Designing a minibinder for an ACT domain-containing protein

A phenylalanine on a β-strand was the most distinctive residue of the site, an aromatic ring on a sheet that also offered polar and charged side chains. The target was an ACT domain-containing protein from Anaerosphaera, possibly a single domain of it, and the binder was an 85-residue minibinder. All structures were computed, and so was every verdict on whether a mutation helped, hurt or made no difference; nothing was measured.

Target sequence: MVKQLTVFIENKPGSLHKVTEILGKNNINTVTFSLADTTDFGLLRMIVSDPERARECLKGELISTHLNDVIVVQTDRTSESMFKLVSACKDYNIQYMYVWSSRGEATGVVLKVTEGEEAEKLLKDLGFKVLNEKEAYLL

Starting binder sequence: MSLAEVLEELSRYVYSGSGGKVPPRDAESVVEAGLRAYEELSGDDRLMVADHVEVIVLKIEKDYGVKLDEEVKERYLEKIREAVQ

Computed backbone of the complex, before any changes:
Amino acid sequence: MVKQLTVFIENKPGSLHKVTEILGKNNINTVTFSLADTTDFGLLRMIVSDPERARECLKGELISTHLNDVIVVQTDRTSESMFKLVSACKDYNIQYMYVWSSRGEATGVVLKVTEGEEAEKLLKDLGFKVLNEKEAYLL
Amino acid sequence: MSLAEVLEELSRYVYSGSGGKVPPRDAESVVEAGLRAYEELSGDDRLMVADHVEVIVLKIEKDYGVKLDEEVKERYLEKIREAVQ
């Protein structure tokens, strides 16, 4: 599976800007992200080029982070491909997902599911293009 | 141990391990921060409670110019990870 960087975002002006500034100064590229908010703070979920170094850089600036194991699948942009992916995972609880477009017609899909190792194996066995860490971080 | 009990023990350590340099009110902020994060997080995101508490302790160390024992801190962070699962 791939390491997702999850960042605790304080609910005040400039919090997201600070995160992007720190990552930029450390030459850490963002592949994709999703911002989920709560009542008191936000959760910034990211695929970045170097998640371990990103965590250390952000922790050094007293920003709370965590690395989560996620599945990354590359599909085309069709509704059929998305339904096939979701249908393949029907016996797992999909906790969240988010998408981005890569170059051309390809779409990246980040999935967090229960029993992620088993779900990843199933998706590979069904012929989905499941990315490894190197592929995901350079996408 | 429950998450609340672990956080209370860590708060007491932040106070006592600082030789009293950290006021009790500020040491207690560890408990509030940990419980608040737990209440607002769900599922796998609850593993982040330990990482957030670690940062709160680091802020306290910086603010008061103290350095707590790293092995003791890590023991409490592991107990937090166990308590949120």

The binder met the target through helix 2, helix 3 and the loop between them. Each step mutated the parent sequence, meaning the best design so far, and was compared with it. Mutations always refer to the binder.

Step 1. D45E, in helix 3, was predicted to bind more tightly. The binder's Asp45 had formed a salt bridge with the target's Arg45. Glutamate kept that bridge and also hydrogen-bonded to and rested against the target's Tyr96, probably because an extra methylene let it reach both partners. Elsewhere, the binder's Asp51 gained a salt bridge to the target's Arg55. D45E entered the parent sequence.

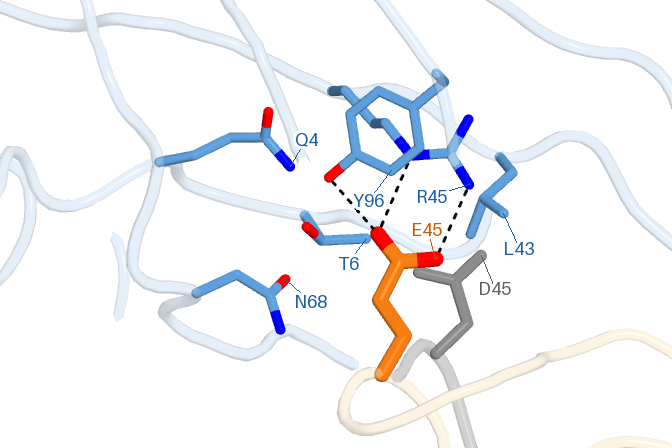
D45E near the target's Leu43, Arg45, Asn68 and Tyr96, with the old side chain in gray, the new one in orange and target residues in blue. The close-ups each come from a single predicted structure, whose polar contacts are dashed; the text counts only contacts that most of the models share.

Step 2. With D44E/M48E, both in helix 3, predicted binding was sharply reduced. The binder's Met48 had lain across the target's Thr6, Val7, Phe8, Ser64, Thr65 and His66, whereas glutamate only hydrogen-bonded to His66. Glu44 found no lasting partner to replace Asp44's salt bridge with the target's Lys112, and the binder adopted a different pose. Burying a charge in methionine's place was probably costly, though either mutation could have contributed. Neither was kept.

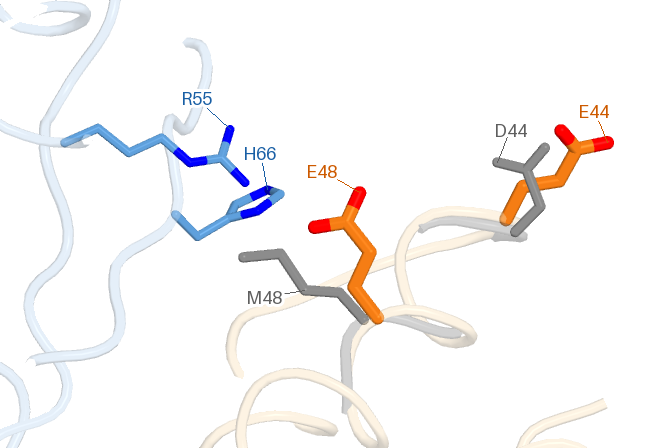
M48E and D44E with the target's Arg55 and His66, the old binder overlaid on the new pose.

Step 3. D44P/H52R, also in helix 3, was computed to be unfavorable. Proline traded the salt bridge to the target's Lys112 for a backbone hydrogen bond to Asn68 and contact with Gln95, Tyr96 and Lys112. Arg52 reproduced histidine's packing on the target's Phe8 and hydrogen bond to Ser64, but the binder's Glu45 lost hold of Tyr96. The new contacts apparently did not repay the lost polar ones, and the parent sequence stood.

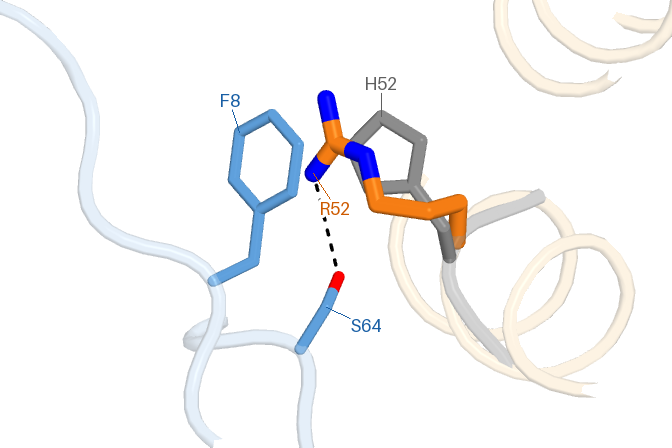
H52R beside the target's Phe8 and Ser64.

Step 4. M48E/V55I, in helix 3, made the design far less likely to bind, by the model. Isoleucine preserved valine's contacts with the target's Leu62 and Ser64 and added Lys59. Glu48 again offered just a hydrogen bond to the target's His66, and again the pose changed. The recurrence cast suspicion on M48E, although it was never tried alone. The pair was dropped.

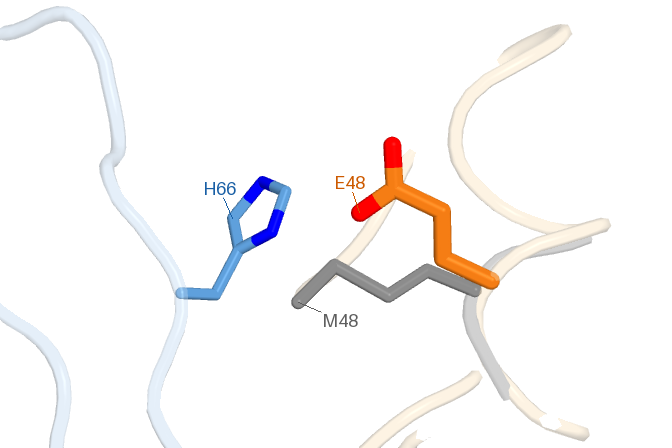
M48E and the target's His66, with the old binder superimposed on the new pose.

Step 5. E40A/L58M improved predicted binding. In helix 2, alanine gave up glutamate's contact with the target's Thr38 but stayed against Phe41. It also removed a negative charge that, in the starting design, had sat near the target's Asp40. In helix 3, methionine kept leucine's contact with the target's Leu62 and extended to Lys59. Less repulsion, broader packing or both could explain the gain, and both mutations were carried forward.

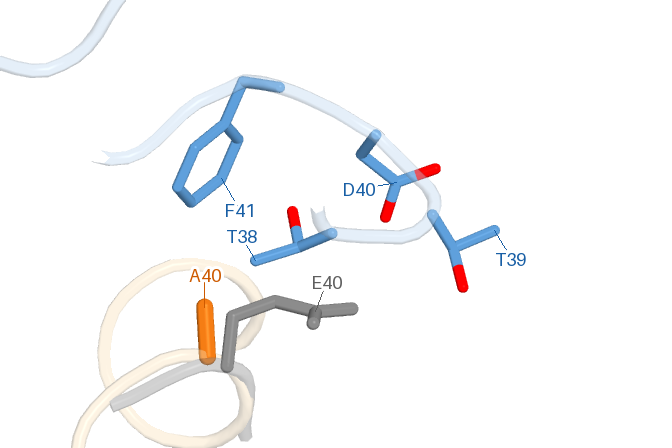
E40A beside the target's Thr38, Thr39, Asp40 and Phe41.

Step 6. D44G, on its own, was predicted to bind more weakly. The salt bridge to the target's Lys112 disappeared, and glycine merely grazed Gln95. Glycine also loosens the backbone, which may have added to the cost. Every replacement tried here had lost that bridge, suggesting that aspartate's charge and short reach suited the spot. Asp44 stayed in the parent sequence.

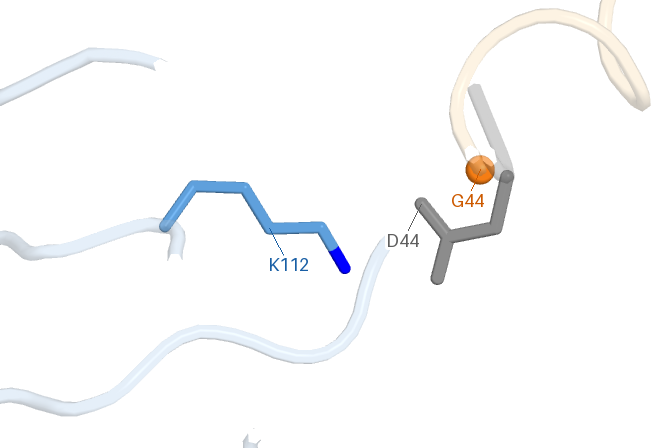
D44G and the target's Lys112.

Step 7. For A40S/M58Y, predicted binding was reduced. Ser40 lay against the target's Thr38 instead of Phe41, exchanging a nonpolar contact for a more polar one. Tyr58 scarcely reached the target's Leu62 and left Lys59, while the binder's Val55 slipped off Ile63. A rigid ring may have followed this surface less well than flexible methionine, but the two effects could not be separated. Neither mutation was retained.

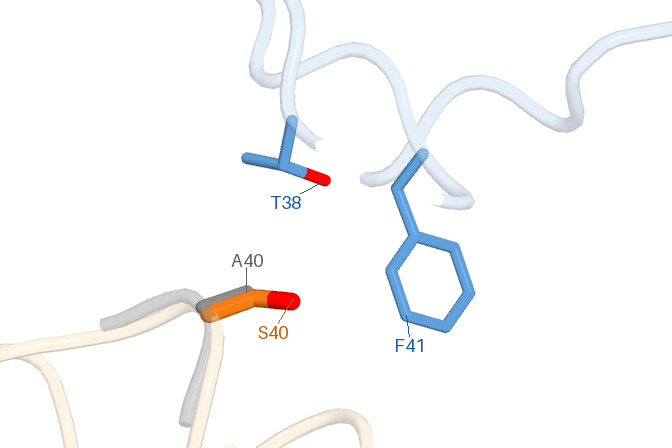
A40S with the target's Thr38 and Phe41.

Step 8. E54I/V55F, in helix 3, was computed to be strongly unfavorable. Isoleucine abolished Glu54's salt bridge with the target's Lys59 and made no stable contact. Phe55 covered the target's Leu62, Ile63 and Ser64, as valine had, plus Lys59. However, the binder's Met48 came away from Val7, Phe8 and Ser64, perhaps because the ring propped up the helix. New hydrogen bonds from the binder's Ser42 to the target's Gln95 did not compensate, and the pair was discarded.

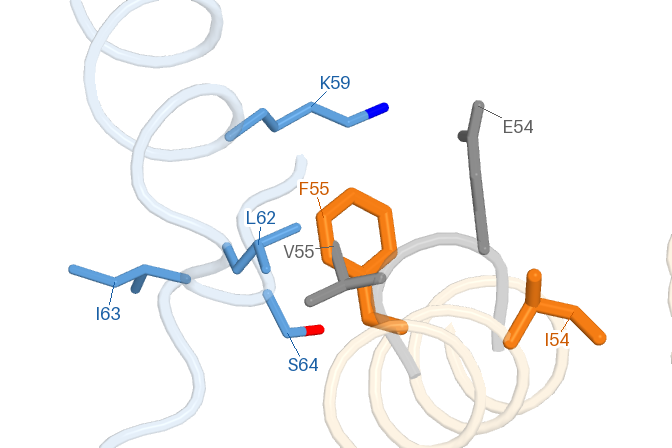
V55F and E54I against the target's Lys59, Leu62, Ile63 and Ser64.

Step 9. The design carrying L47I/K59R, both in helix 3, was less likely to bind, by the model. Ile47 settled against the target's His66, which leucine had only brushed. The binder's Arg59 preserved lysine's salt bridge to the target's Glu10 and contact with Leu62, adding a hydrogen bond to the Leu62 backbone. Apart from the binder's Met48 leaving the target's Ser64, the contacts did little to explain the result. The parent sequence was kept.

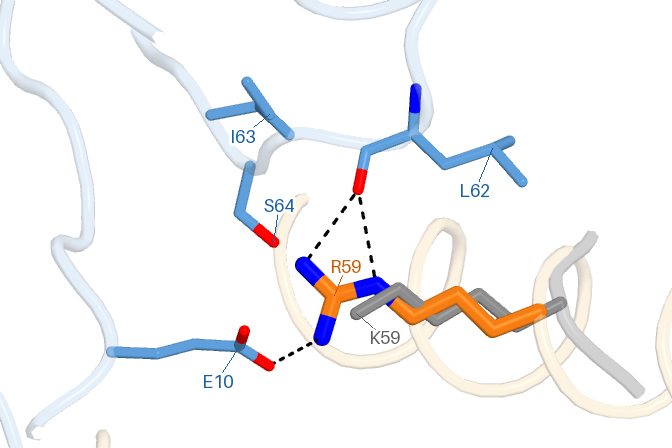
K59R near the target's Glu10, Leu62, Ile63 and Ser64.

Step 10. A37N, in helix 2, reduced predicted binding. Alanine had sat against the target's Phe8, but asparagine hardly met the ring, and the binder's Leu41 lost its own contact with it. A polar amide is costly to strip of water, so it was probably a poor neighbor for this aromatic surface. The mutation was not adopted.

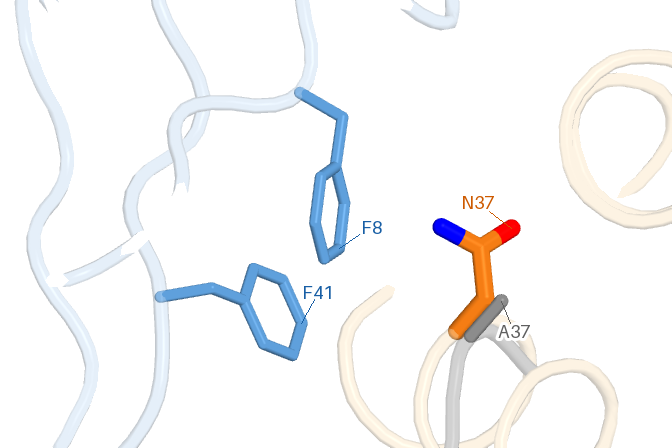
A37N beside the target's Phe8 and Phe41.

Step 11. L47M/D51E, in helix 3, was predicted to bind much more weakly. Methionine, like leucine, only skimmed the target's His66. Glu51 maintained aspartate's hydrogen bond to that histidine and also leaned against it. Farther away, the binder's Arg36 stopped packing against the target's Asp40. Such modest differences did not account for so large a drop, and the parent sequence remained as it was.

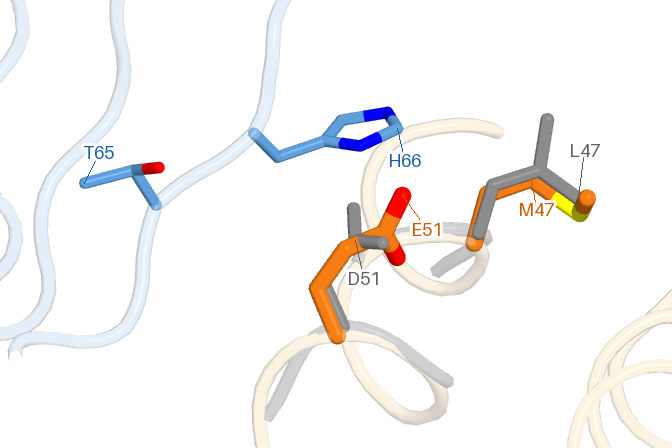
D51E and L47M next to the target's Thr65 and His66.

Step 12. Predicted binding fell steeply with L41V/E45R. In the binder's loop, the shorter valine held the target's Leu43 but no longer reached Phe8. Arginine at binder position 45 still lay on the target's Tyr96, but lost the hydrogen bond and set a positive charge beside the target's own Arg45. Turning a salt bridge into repulsion was the likeliest cause, though L41V may have contributed. Both mutations were set aside.

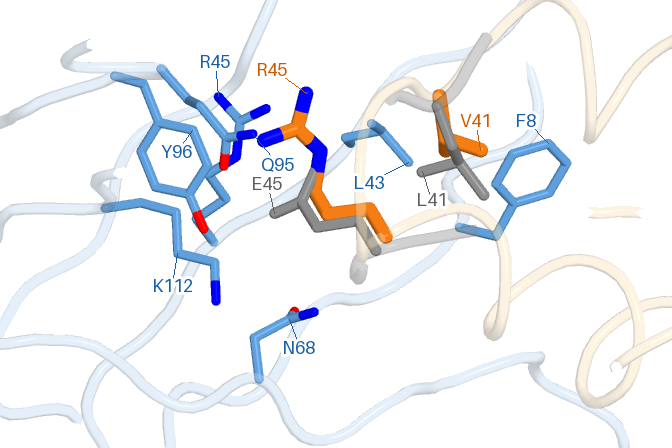
E45R and L41V among the target's Phe8, Leu43, Arg45, Tyr96 and Lys112.

Step 13. A37L/S42E was computed to be favorable. Leu37 spanned the target's Phe8 and Phe41, where alanine had reached only Phe8. In the loop, Glu42 was marginal, just grazing the target's Asn93 and Gln95. The binder's Glu45 gained contact with the target's Asn68, although its Leu41 left Phe8. Given the asparagine result, wider nonpolar coverage of the rings was a plausible explanation, but leucine was not tested alone. Both mutations joined the parent sequence.

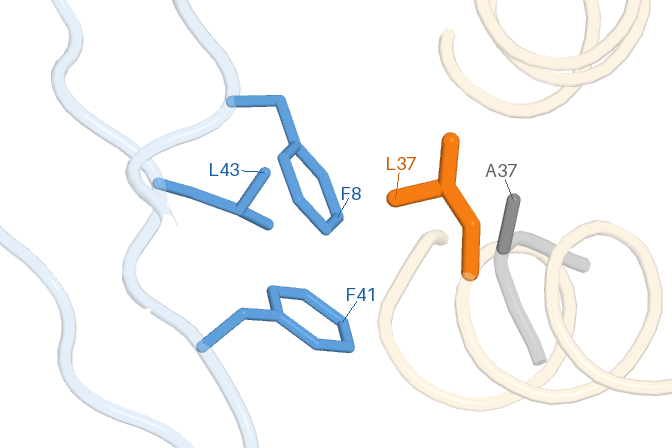
A37L with the target's Phe8, Phe41 and Leu43.

Step 14. With D51Q/V55Y, the design was much less likely to bind, by the model. In the parent sequence, Asp51 hydrogen-bonded to the target's His66 and Val55 fitted against Leu62, Ile63 and Ser64. The variant could not be placed on the target with confidence, so its contacts were unknown. Tyrosine's bulk or the loss of aspartate's charge might have been responsible. The pair went no further.

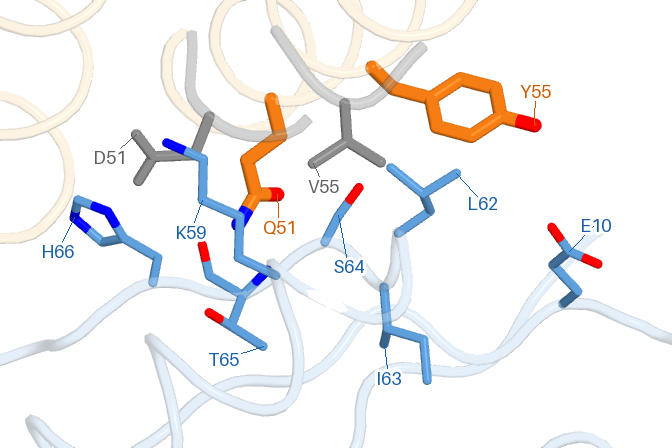
V55Y and D51Q, overlaid on the parent's pose, near the target's Leu62, Ile63, Ser64 and His66.

Step 15. A40Q/V55T greatly reduced predicted binding. Glutamine let go of the target's Phe41 without finding another steady partner. Threonine kept valine's contacts but brought a hydroxyl to the partly nonpolar patch around the target's Leu62 and Ile63. The pose shifted: the binder's Leu7 and Glu8 reached the target's Phe8 and Thr39, respectively, while its Arg36, Leu37 and Leu41 lost their links to Asp40, Phe41 and Leu43. Either added polar group could have unsettled the fit, and neither was kept.

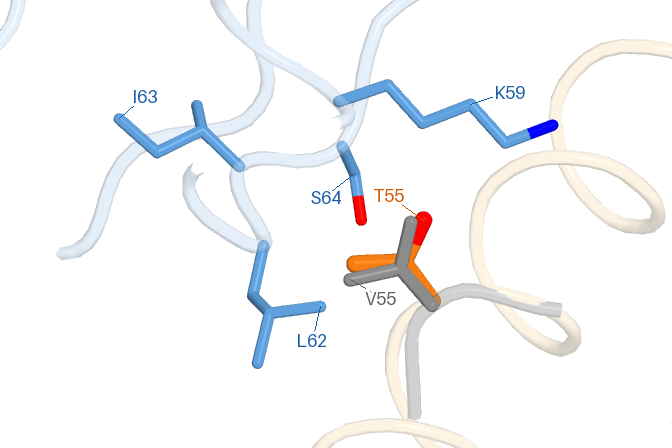
V55T facing the target's Lys59, Leu62, Ile63 and Ser64.

Step 16. E45L alone was predicted to bind far more weakly. Leucine lay against the target's Leu43, abandoning the salt bridge to Arg45, the hydrogen bond to Tyr96 and the contact with Asn68. The binder's Leu41 also lost the target's Leu43, and its Met48 lost Ser64. Together with the aspartate and arginine variants, this suggested that the position needed both negative charge and reach. Glu45 was retained.

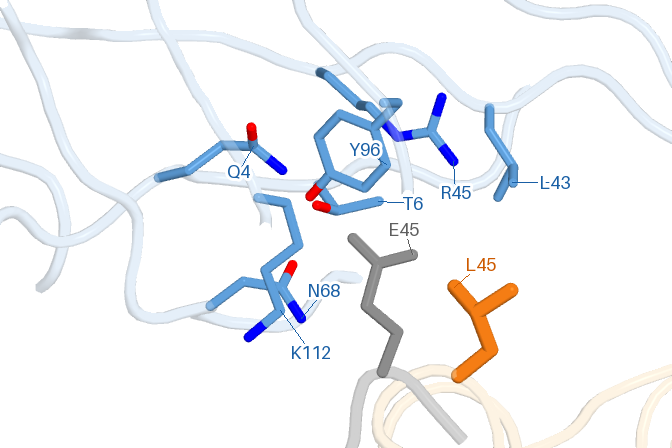
E45L among the target's Leu43, Arg45, Asn68 and Tyr96.

Step 17. M48T/M58F was computed to be highly unfavorable. Of the broad patch that Met48 had covered, threonine reached only the target's His66. Phe58 made just glancing contact with the target's Lys59 and Leu62, and the binder's Val55 lost Ile63, much as with tyrosine at position 58. The loss of central packing probably mattered most, although the mutations were not separated. The parent sequence stood.

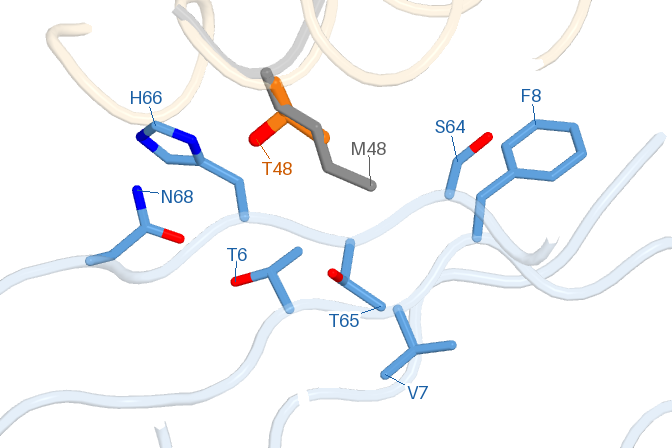
M48T over the target's Thr6, Val7, Phe8, Ser64, Thr65 and His66.

The best design overall came from step 13 and carried A37L/E40A/S42E/D45E/L58M. It was predicted to bind far more tightly than the starting design, and its interface was modelled with confidence.

Final binder sequence: MSLAEVLEELSRYVYSGSGGKVPPRDAESVVEAGLRLYEALEGDERLMVADHVEVIVMKIEKDYGVKLDEEVKERYLEKIREAVQ

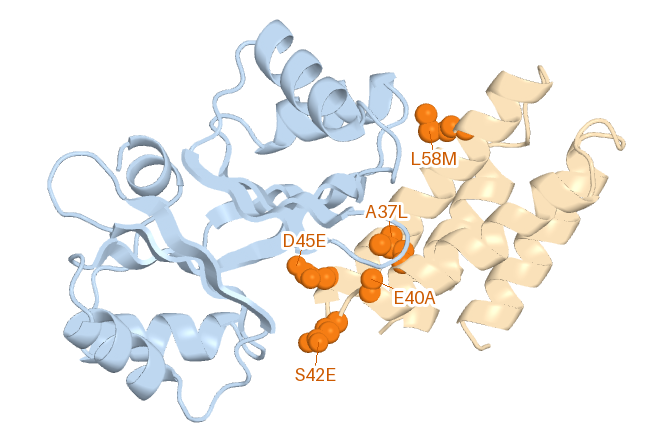
The whole final complex, with the target in pale blue, the binder in pale orange and side chains that differ from the start as orange spheres.

The predictions favored a nonpolar center with matched charges around it. The binder's Met48 supplied a long, flexible side chain across the target's strands from Phe8 to His66. Leu37 and Ala40 met the target's phenylalanines, and Leu41 its Leu43. Compact Val55 and flexible Met58 covered the region around the target's Leu62. Much of this evidence came from paired mutations, so individual contributions remained uncertain.

Among polar positions, the clearest predicted preferences were for the binder's Glu45, reaching the target's Arg45 and Tyr96, and its Asp44, paired with Lys112. The binder's Arg36, Glu54 and Lys59 formed salt bridges with the target's Asp40, Lys59 and Glu10, respectively, while its Asp51 and His52 hydrogen-bonded to His66 and Ser64.

The predictions argued against losing the negative charge at binder position 44 or 45 and against asparagine at 37. More tentatively, they disfavored polar side chains at 40 and 48, aromatic rings at 58, and any departure tried from Asp51 or Val55.